Biochemist: The target is DNA polymerase subunit beta from a Chthoniobacterales bacterium, possibly a single domain of it: MSKIGSIEPTPRTGFVPGLESEWARFDVRRAWLFGSRAASSEASESDWDFLIEFSHPPSFDTFMSLKFSLEKRLNGLVDILSRSACTPRFLKAIESGLIDVT

The starting design is a 90-residue minibinder: VNEYYYDLLKLSSLGDIDEEPLEFKTKKSSKSEEKFLKLLKEFIESRLRRARKRGEPLYVKIYRSKNITTYIIQTESEIYILEYPNEDEQ

The predicted pose of the binder on its target:
């Protein structure tokens, strides 16, 4: 099914403001929302799925701390994928659904 | 040999992956091995939940050398390598 051309729906006010501080604190260069919440039509119990590009490779502690911090901010389960850990095939598969939330 | 393992994993041989695994190196940032293993459990559970949503198998491989234990967590979508310094060779 092809997208219809002129204006794609923007995410609603369900976009979570205030995440800029998390990006700064955890050295995140870019962040994208994907998955069901990026589609704006998903069930209320869906996890938050973020694709994260760090400015440099994080420690495991930093990676997990970012996840927990986002879970507190969003009051829900957060799944973080490191862009550098994803295969090129997978990145291509999700590319069209990514919403920049940096 | 001192191991922590996560017994929920079903292993099936994946074919060779055509890209290098990403090394997600763990520096000694936690105060104890117990804290690291707790975080590792949380991480693996997170990866498993995600793998289940995507219908992918998840693999965990553990290699212990003299100074470092290496955990490789791998799906068709992602590859993580965690290295933890062995606590007790001093």
């Amino acid at each position: 099914m092809s997208k219809i051309g002129s204006i794609e729906p923007t995410p609603r006010t369900g976009f979570v403001p205030g995440l800029e501080s998390e990006w700064a604190r955890f050295d995140v260069r870019r962040a994208w929302l994907f998955g069901s919440r990026a589609a704006s039509s998903e069930a209320s119990e869906s996890d938050w799925d973020f694709l994260i590009e760090f400015s440099h490779p994080p420690s495991f502690d930093t990676f997990m701390s970012l996840k927990f911090s986002l879970e507190k901010r969003l009051n829900g389960l957060v799944d973080i994928l490191s862009r550098s850990a994803c295969t090129p095939r997978f990145l291509k598969a999700i590319e069209s659904g990514l919403i920049d939330v940096t | 040999v001192n191991e922590y393992y996560y017994d929920l994993l079903k292993l099936s041989s994946l074919g060779d992956i055509d890209e290098e695994p990403l090394e997600f190196k763990t520096k000694k940032s936690s105060k104890s091995e117990e804290k690291f293993l707790k975080l590792l459990k949380e991480f693996i559970e997170s990866r498993l939940r995600r793998a289940r949503k995507r219908g992918e198998p998840l693999y965990v491989k553990i290699y212990r050398s003299k100074n470092i234990t290496t955990y490789i967590i791998q799906t068709e979508s992602e590859i993580y390598i965690l290295e933890y310094p062995n606590e007790d060779e001093q």

How does it sit?

Structural biologist: All structures and effects here come from comparing predicted complexes, and none is measured. The binder's helix rests F36, L39 and F43 on a hydrophobic patch formed by target F60, F63, M64 and F68. Further along, its basic residues pair with target D47 and D79. A binder loop and strand, spanning E76 to Y80, add hydrogen bonds to target S82, A85 and T87.

Biochemist: Call the best design so far the parent. Is the E76D variant predicted to bind worse than its parent?

Structural biologist: Yes, far worse. In the binder's loop, E76 makes a backbone hydrogen bond to target T87, whereas D76 only grazes that residue. The charge is unchanged, so the shorter side chain may alter how the loop settles in this design.

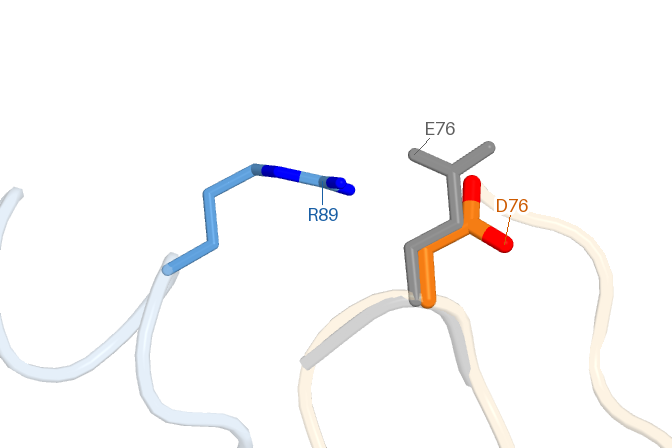
E76D near target R89, with the old side chain gray, the new one orange and target residues blue. In every panel, a dashed line is a polar contact in that particular model; the text counts only contacts that most of the models share.

Biochemist: How would you describe the impact of R54P with E78G?

Structural biologist: Most likely strongly negative. Binder R54 lay against target F90, and binder E78 against target L81, but the variant cannot be placed reliably. Proline can disrupt a helix and glycine can loosen a strand, so either could be responsible.

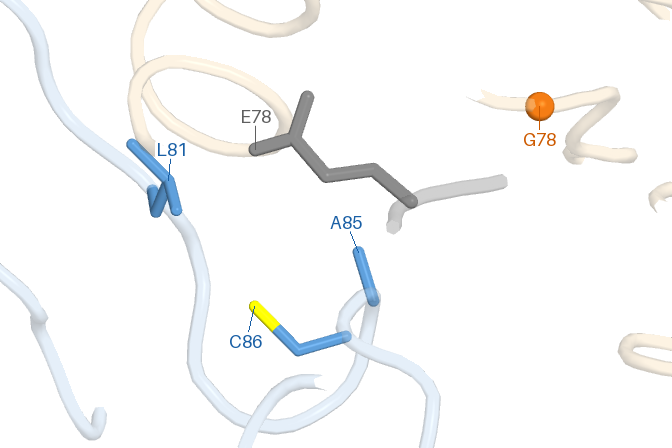
E78G overlaid on the parent's pose, with target L81, A85 and C86.

Biochemist: Tell me what F36S does to affinity.

Structural biologist: It lowers predicted affinity sharply. F36, on the binder's helix, leans on target F60, while serine finds no lasting partner. Binder Y80 also loses its hydrogen bond to the backbone of target S82. A small polar group probably cannot replace the ring's hydrophobic surface.

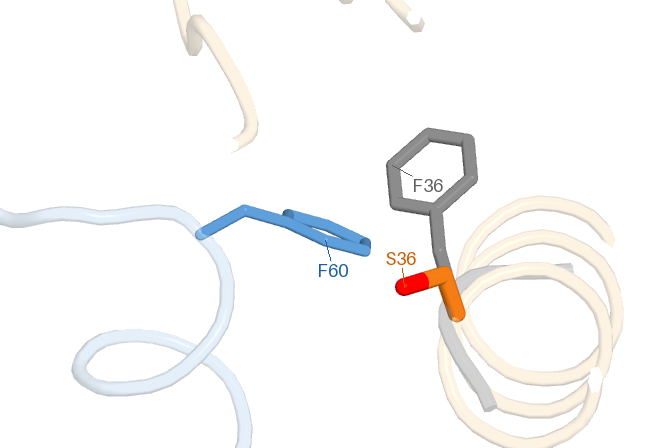
F36S beside target F60.

Biochemist: Is F24Y with F43N predicted to improve on the parent?

Structural biologist: No, it is a large step backward, with no dependable binding pose. Binder F24 had no persistent contact, but F43 nestled among target F60, F63 and M64. I suspect polar asparagine suits that patch poorly, though the mutations are not separated.

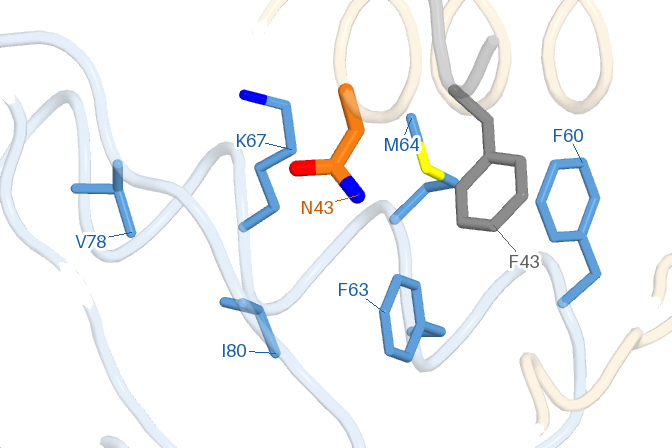
F43N overlaid on the parent's pose, with target residues including F60, F63 and M64.

Biochemist: Is L82A expected to bind worse than the parent?

Structural biologist: Yes, worse. Both side chains reach target F60 from the binder's strand, and binder L39 even gains contact with target D61. The contacts alone don't explain the decline, though alanine presumably buries less of the ring.

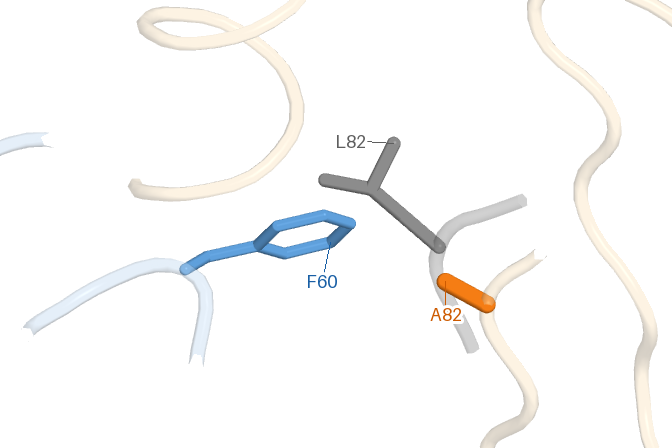
L82A beside target F60.

Biochemist: What impact does R50N have on binding?

Structural biologist: Negative, by prediction. R50, on the binder's helix, lies against target F34 and L81 and forms a salt bridge with target D79. Asparagine retains only L81. Arginine seems to supply both reach for packing and charge for pairing.

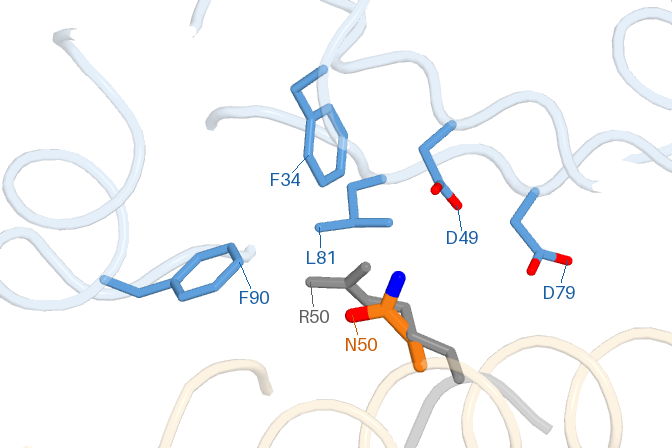
R50N with target F34, D49, D79, L81 and F90.

Biochemist: Tell me how E42S affects affinity.

Structural biologist: It lowers the computed affinity. From the binder's helix, E42 rests on target F68, while serine only brushes that ring and target M64. Glutamate's methylene groups probably provide useful packing despite its charged tip.

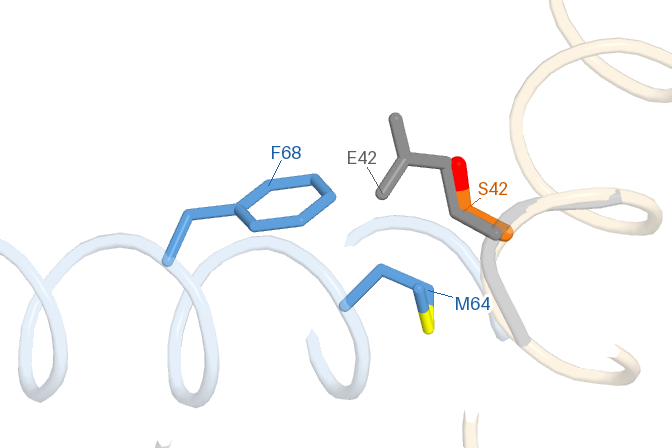
E42S beside target M64 and F68.

Biochemist: Is S29L with E78R a predicted improvement?

Structural biologist: No, a major setback. Binder loop position 29 has no regular partner either way. R78 keeps target L81, adds target F34 and forms salt bridges with target D49 and D79. However, the pose shifts: binder S77 and I79 lose their backbone bonds to target T87 and A85, and binder R50 leaves target L81. The new charge pairs apparently fail to compensate.

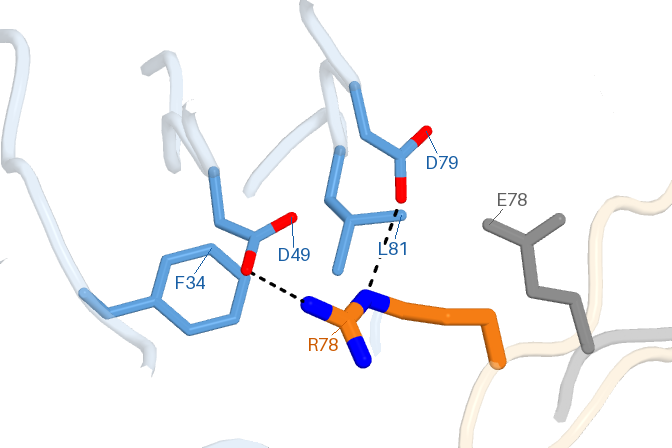
E78R with target F34, D49, D79 and L81, the parent binder overlaid on the new pose.

Biochemist: Does R49M bind worse than the parent?

Structural biologist: Yes, it is modelled as worse. R49, on the binder's helix, forms a salt bridge with target D47, whereas methionine holds no contact. Both are long, so the missing charge is the likely cause.

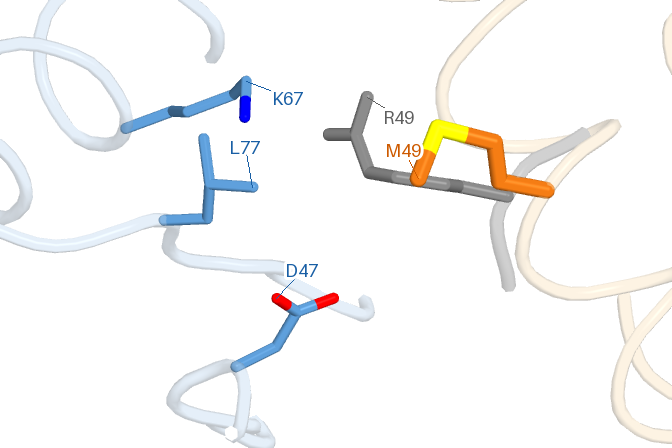
R49M with target D47, K67 and L77.

Biochemist: How would you describe the effect of K35R?

Structural biologist: Positive, by prediction, and this variant becomes the parent. K35, on the binder's helix, had no consistent partner. Arginine just reaches target D61, which binder L39 now contacts too. Its longer reach toward an acidic residue may help, although so faint a contact is thin evidence.

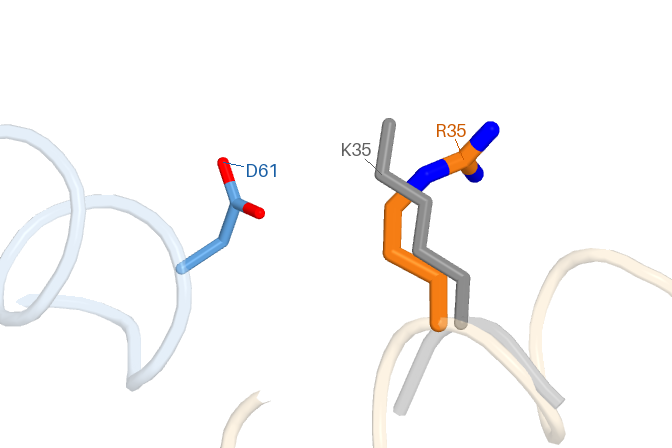
K35R beside target D61.

Biochemist: What does S77T do to affinity?

Structural biologist: It lowers predicted affinity. Either residue in this binder loop keeps the backbone bond to target T87 and the contact with target F90. Elsewhere, binder R50 loses a salt bridge that it makes with target D49 in the parent, so the added methyl group may act indirectly.

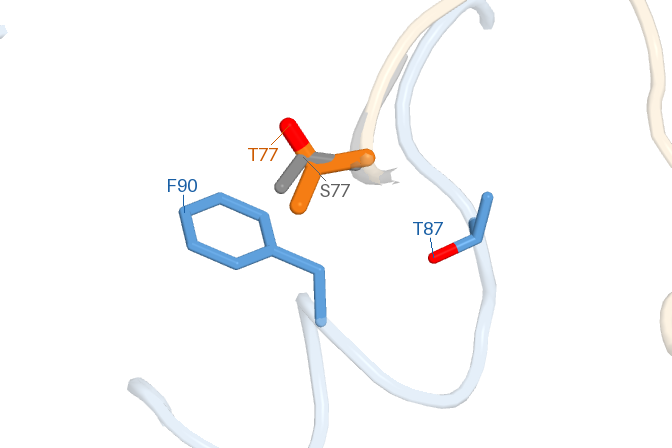
S77T beside target T87 and F90.

Biochemist: Is L39R with F43Y expected to improve on the parent?

Structural biologist: No, it is far worse, and its placement is uncertain. Binder L39 touched target F60, D61, M64 and F68, alongside binder F43 on the same patch. Burying a charge and a hydroxyl there could be costly, but this pair cannot apportion the blame.

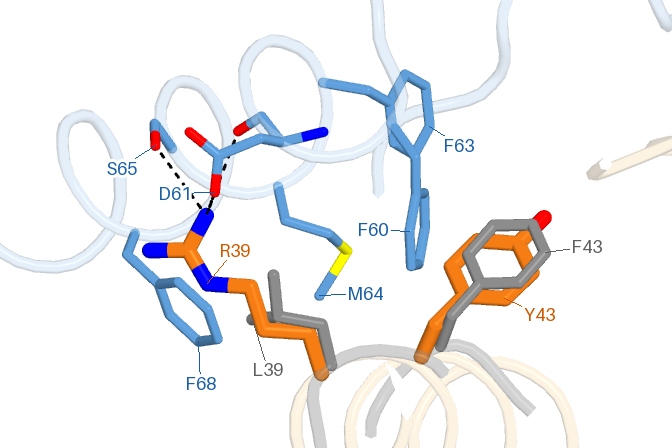
L39R and F43Y with target residues including F60, D61, F63, M64 and F68.

Biochemist: Is R47K with I79R worse at binding than the parent?

Structural biologist: No, it is predicted to be better, and both mutations carry forward. On the binder's helix, K47 keeps the salt bridge to target D79, packs against it, and restores a hydrogen bond to the backbone of target I80 that the starting design had. On the binder's strand, R79 preserves the backbone bond to target A85. Binder E78 now lies near target D79, a potential repulsion. Lysine may fit its site better, but neither mutation can be credited alone.

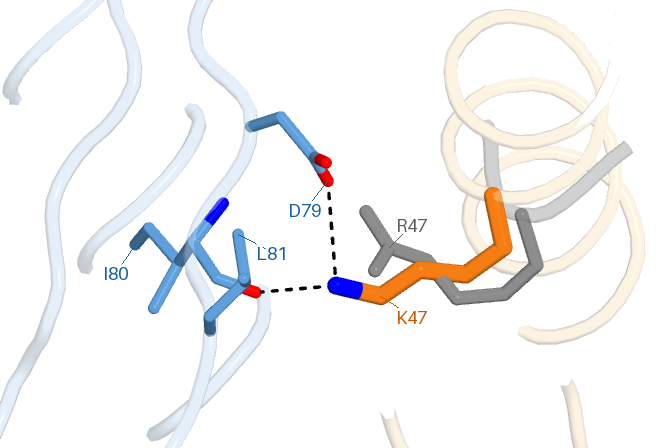
R47K with target D79, I80 and L81.

Biochemist: What is the impact of F43Y with E76D?

Structural biologist: Negative, as modelled. Binder Y43 still meets target F60, F63 and M64, and binder D76 this time keeps the backbone bond to target T87, so aspartate does not always break it. The contacts offer no clear explanation.

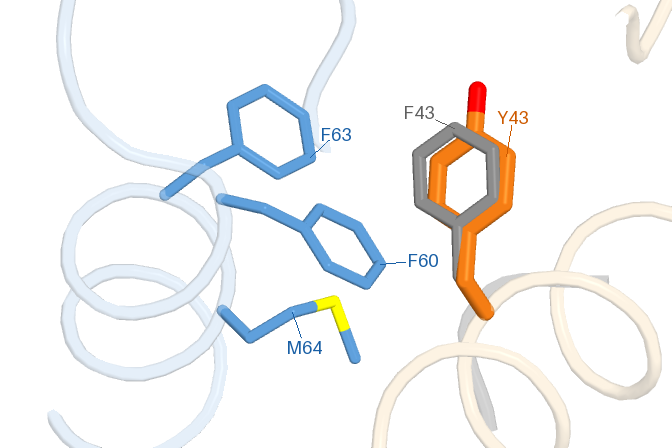
F43Y with target F60, F63 and M64.

Biochemist: Tell me what L40W with E78M does to affinity.

Structural biologist: It lowers expected affinity. Binder helix position 40 only skims target F60 with either residue. M78 removes the like-charge pairing with target D79, which binder R50 now packs against, but trades target L81 for glancing contacts with target A85, C86 and T87. That lost packing may outweigh the relief, or the bulky tryptophan may be at fault.

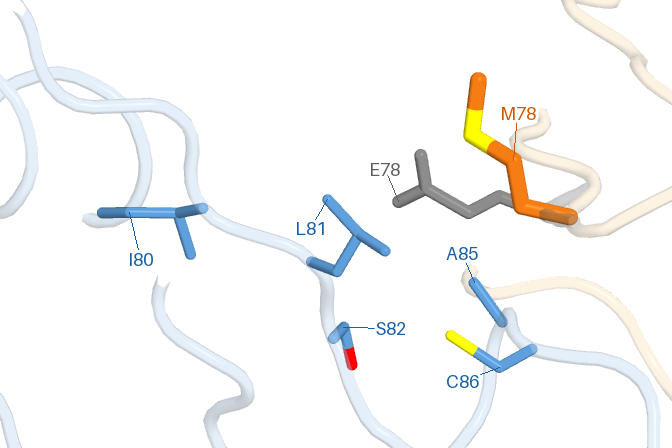
E78M with target I80, L81, S82, A85 and C86.

Biochemist: Is L39H predicted to be an improvement?

Structural biologist: No, roughly equal, so the parent stays. Histidine keeps target F60, M64 and F68 but drops target D61, while binder K53 gains a salt bridge with target D49. The ring seems able to do much of leucine's packing.

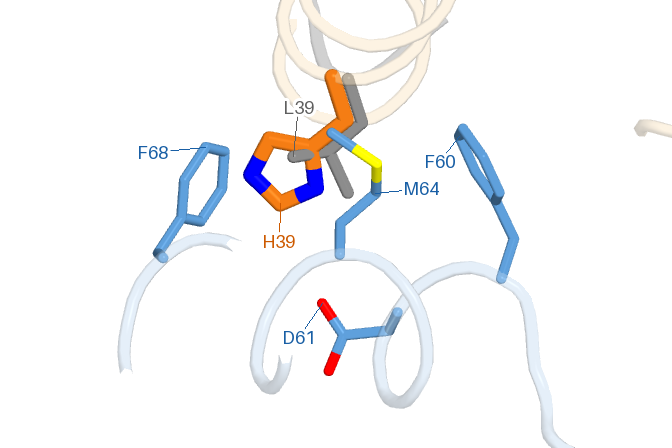
L39H with target F60, D61, M64 and F68.

Biochemist: Which design is best overall?

Structural biologist: The one carrying K35R, R47K and I79R. It is predicted to bind far better than the start, with a confidently modelled interface in which binder R35 forms a salt bridge with target D61. Its sequence is: VNEYYYDLLKLSSLGDIDEEPLEFKTKKSSKSEERFLKLLKEFIESKLRRARKRGEPLYVKIYRSKNITTYIIQTESERYILEYPNEDEQ

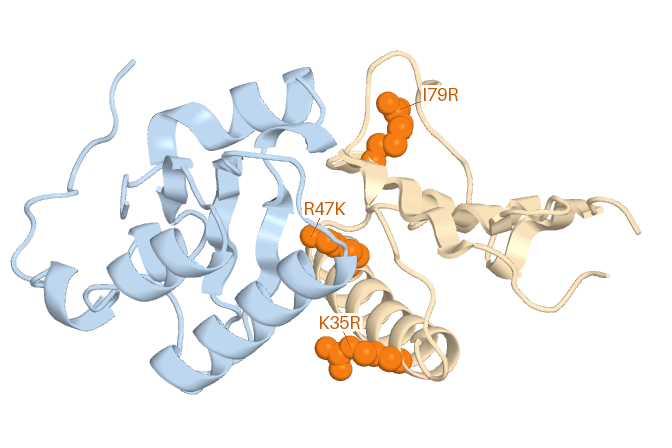
The final complex, with the target pale blue, the binder pale orange and the side chains changed by K35R, R47K and I79R as orange spheres.

Biochemist: So what does this target want from a binder?

Structural biologist: The predictions favor generous hydrophobic cover of target F60, F63, M64 and F68. On the binder, that means phenylalanine at 36 and 43, leucine at 82, leucine or histidine at 39, and glutamate's length at 42. They also favor long, positive side chains facing the target's acids: binder R35 toward D61, R49 toward D47, K47 toward D79, and R50 toward D49 and D79. Binder K47 is supported only together with R79.

Binder positions 76 to 80 fare best with their hydrogen bonds to target S82, A85 and T87 intact, and with E76, S77 and E78 retained. The predictions argue against shrinking the packing residues, removing the charge at binder 49 or 50, and gaining salt bridges at the expense of backbone pairing.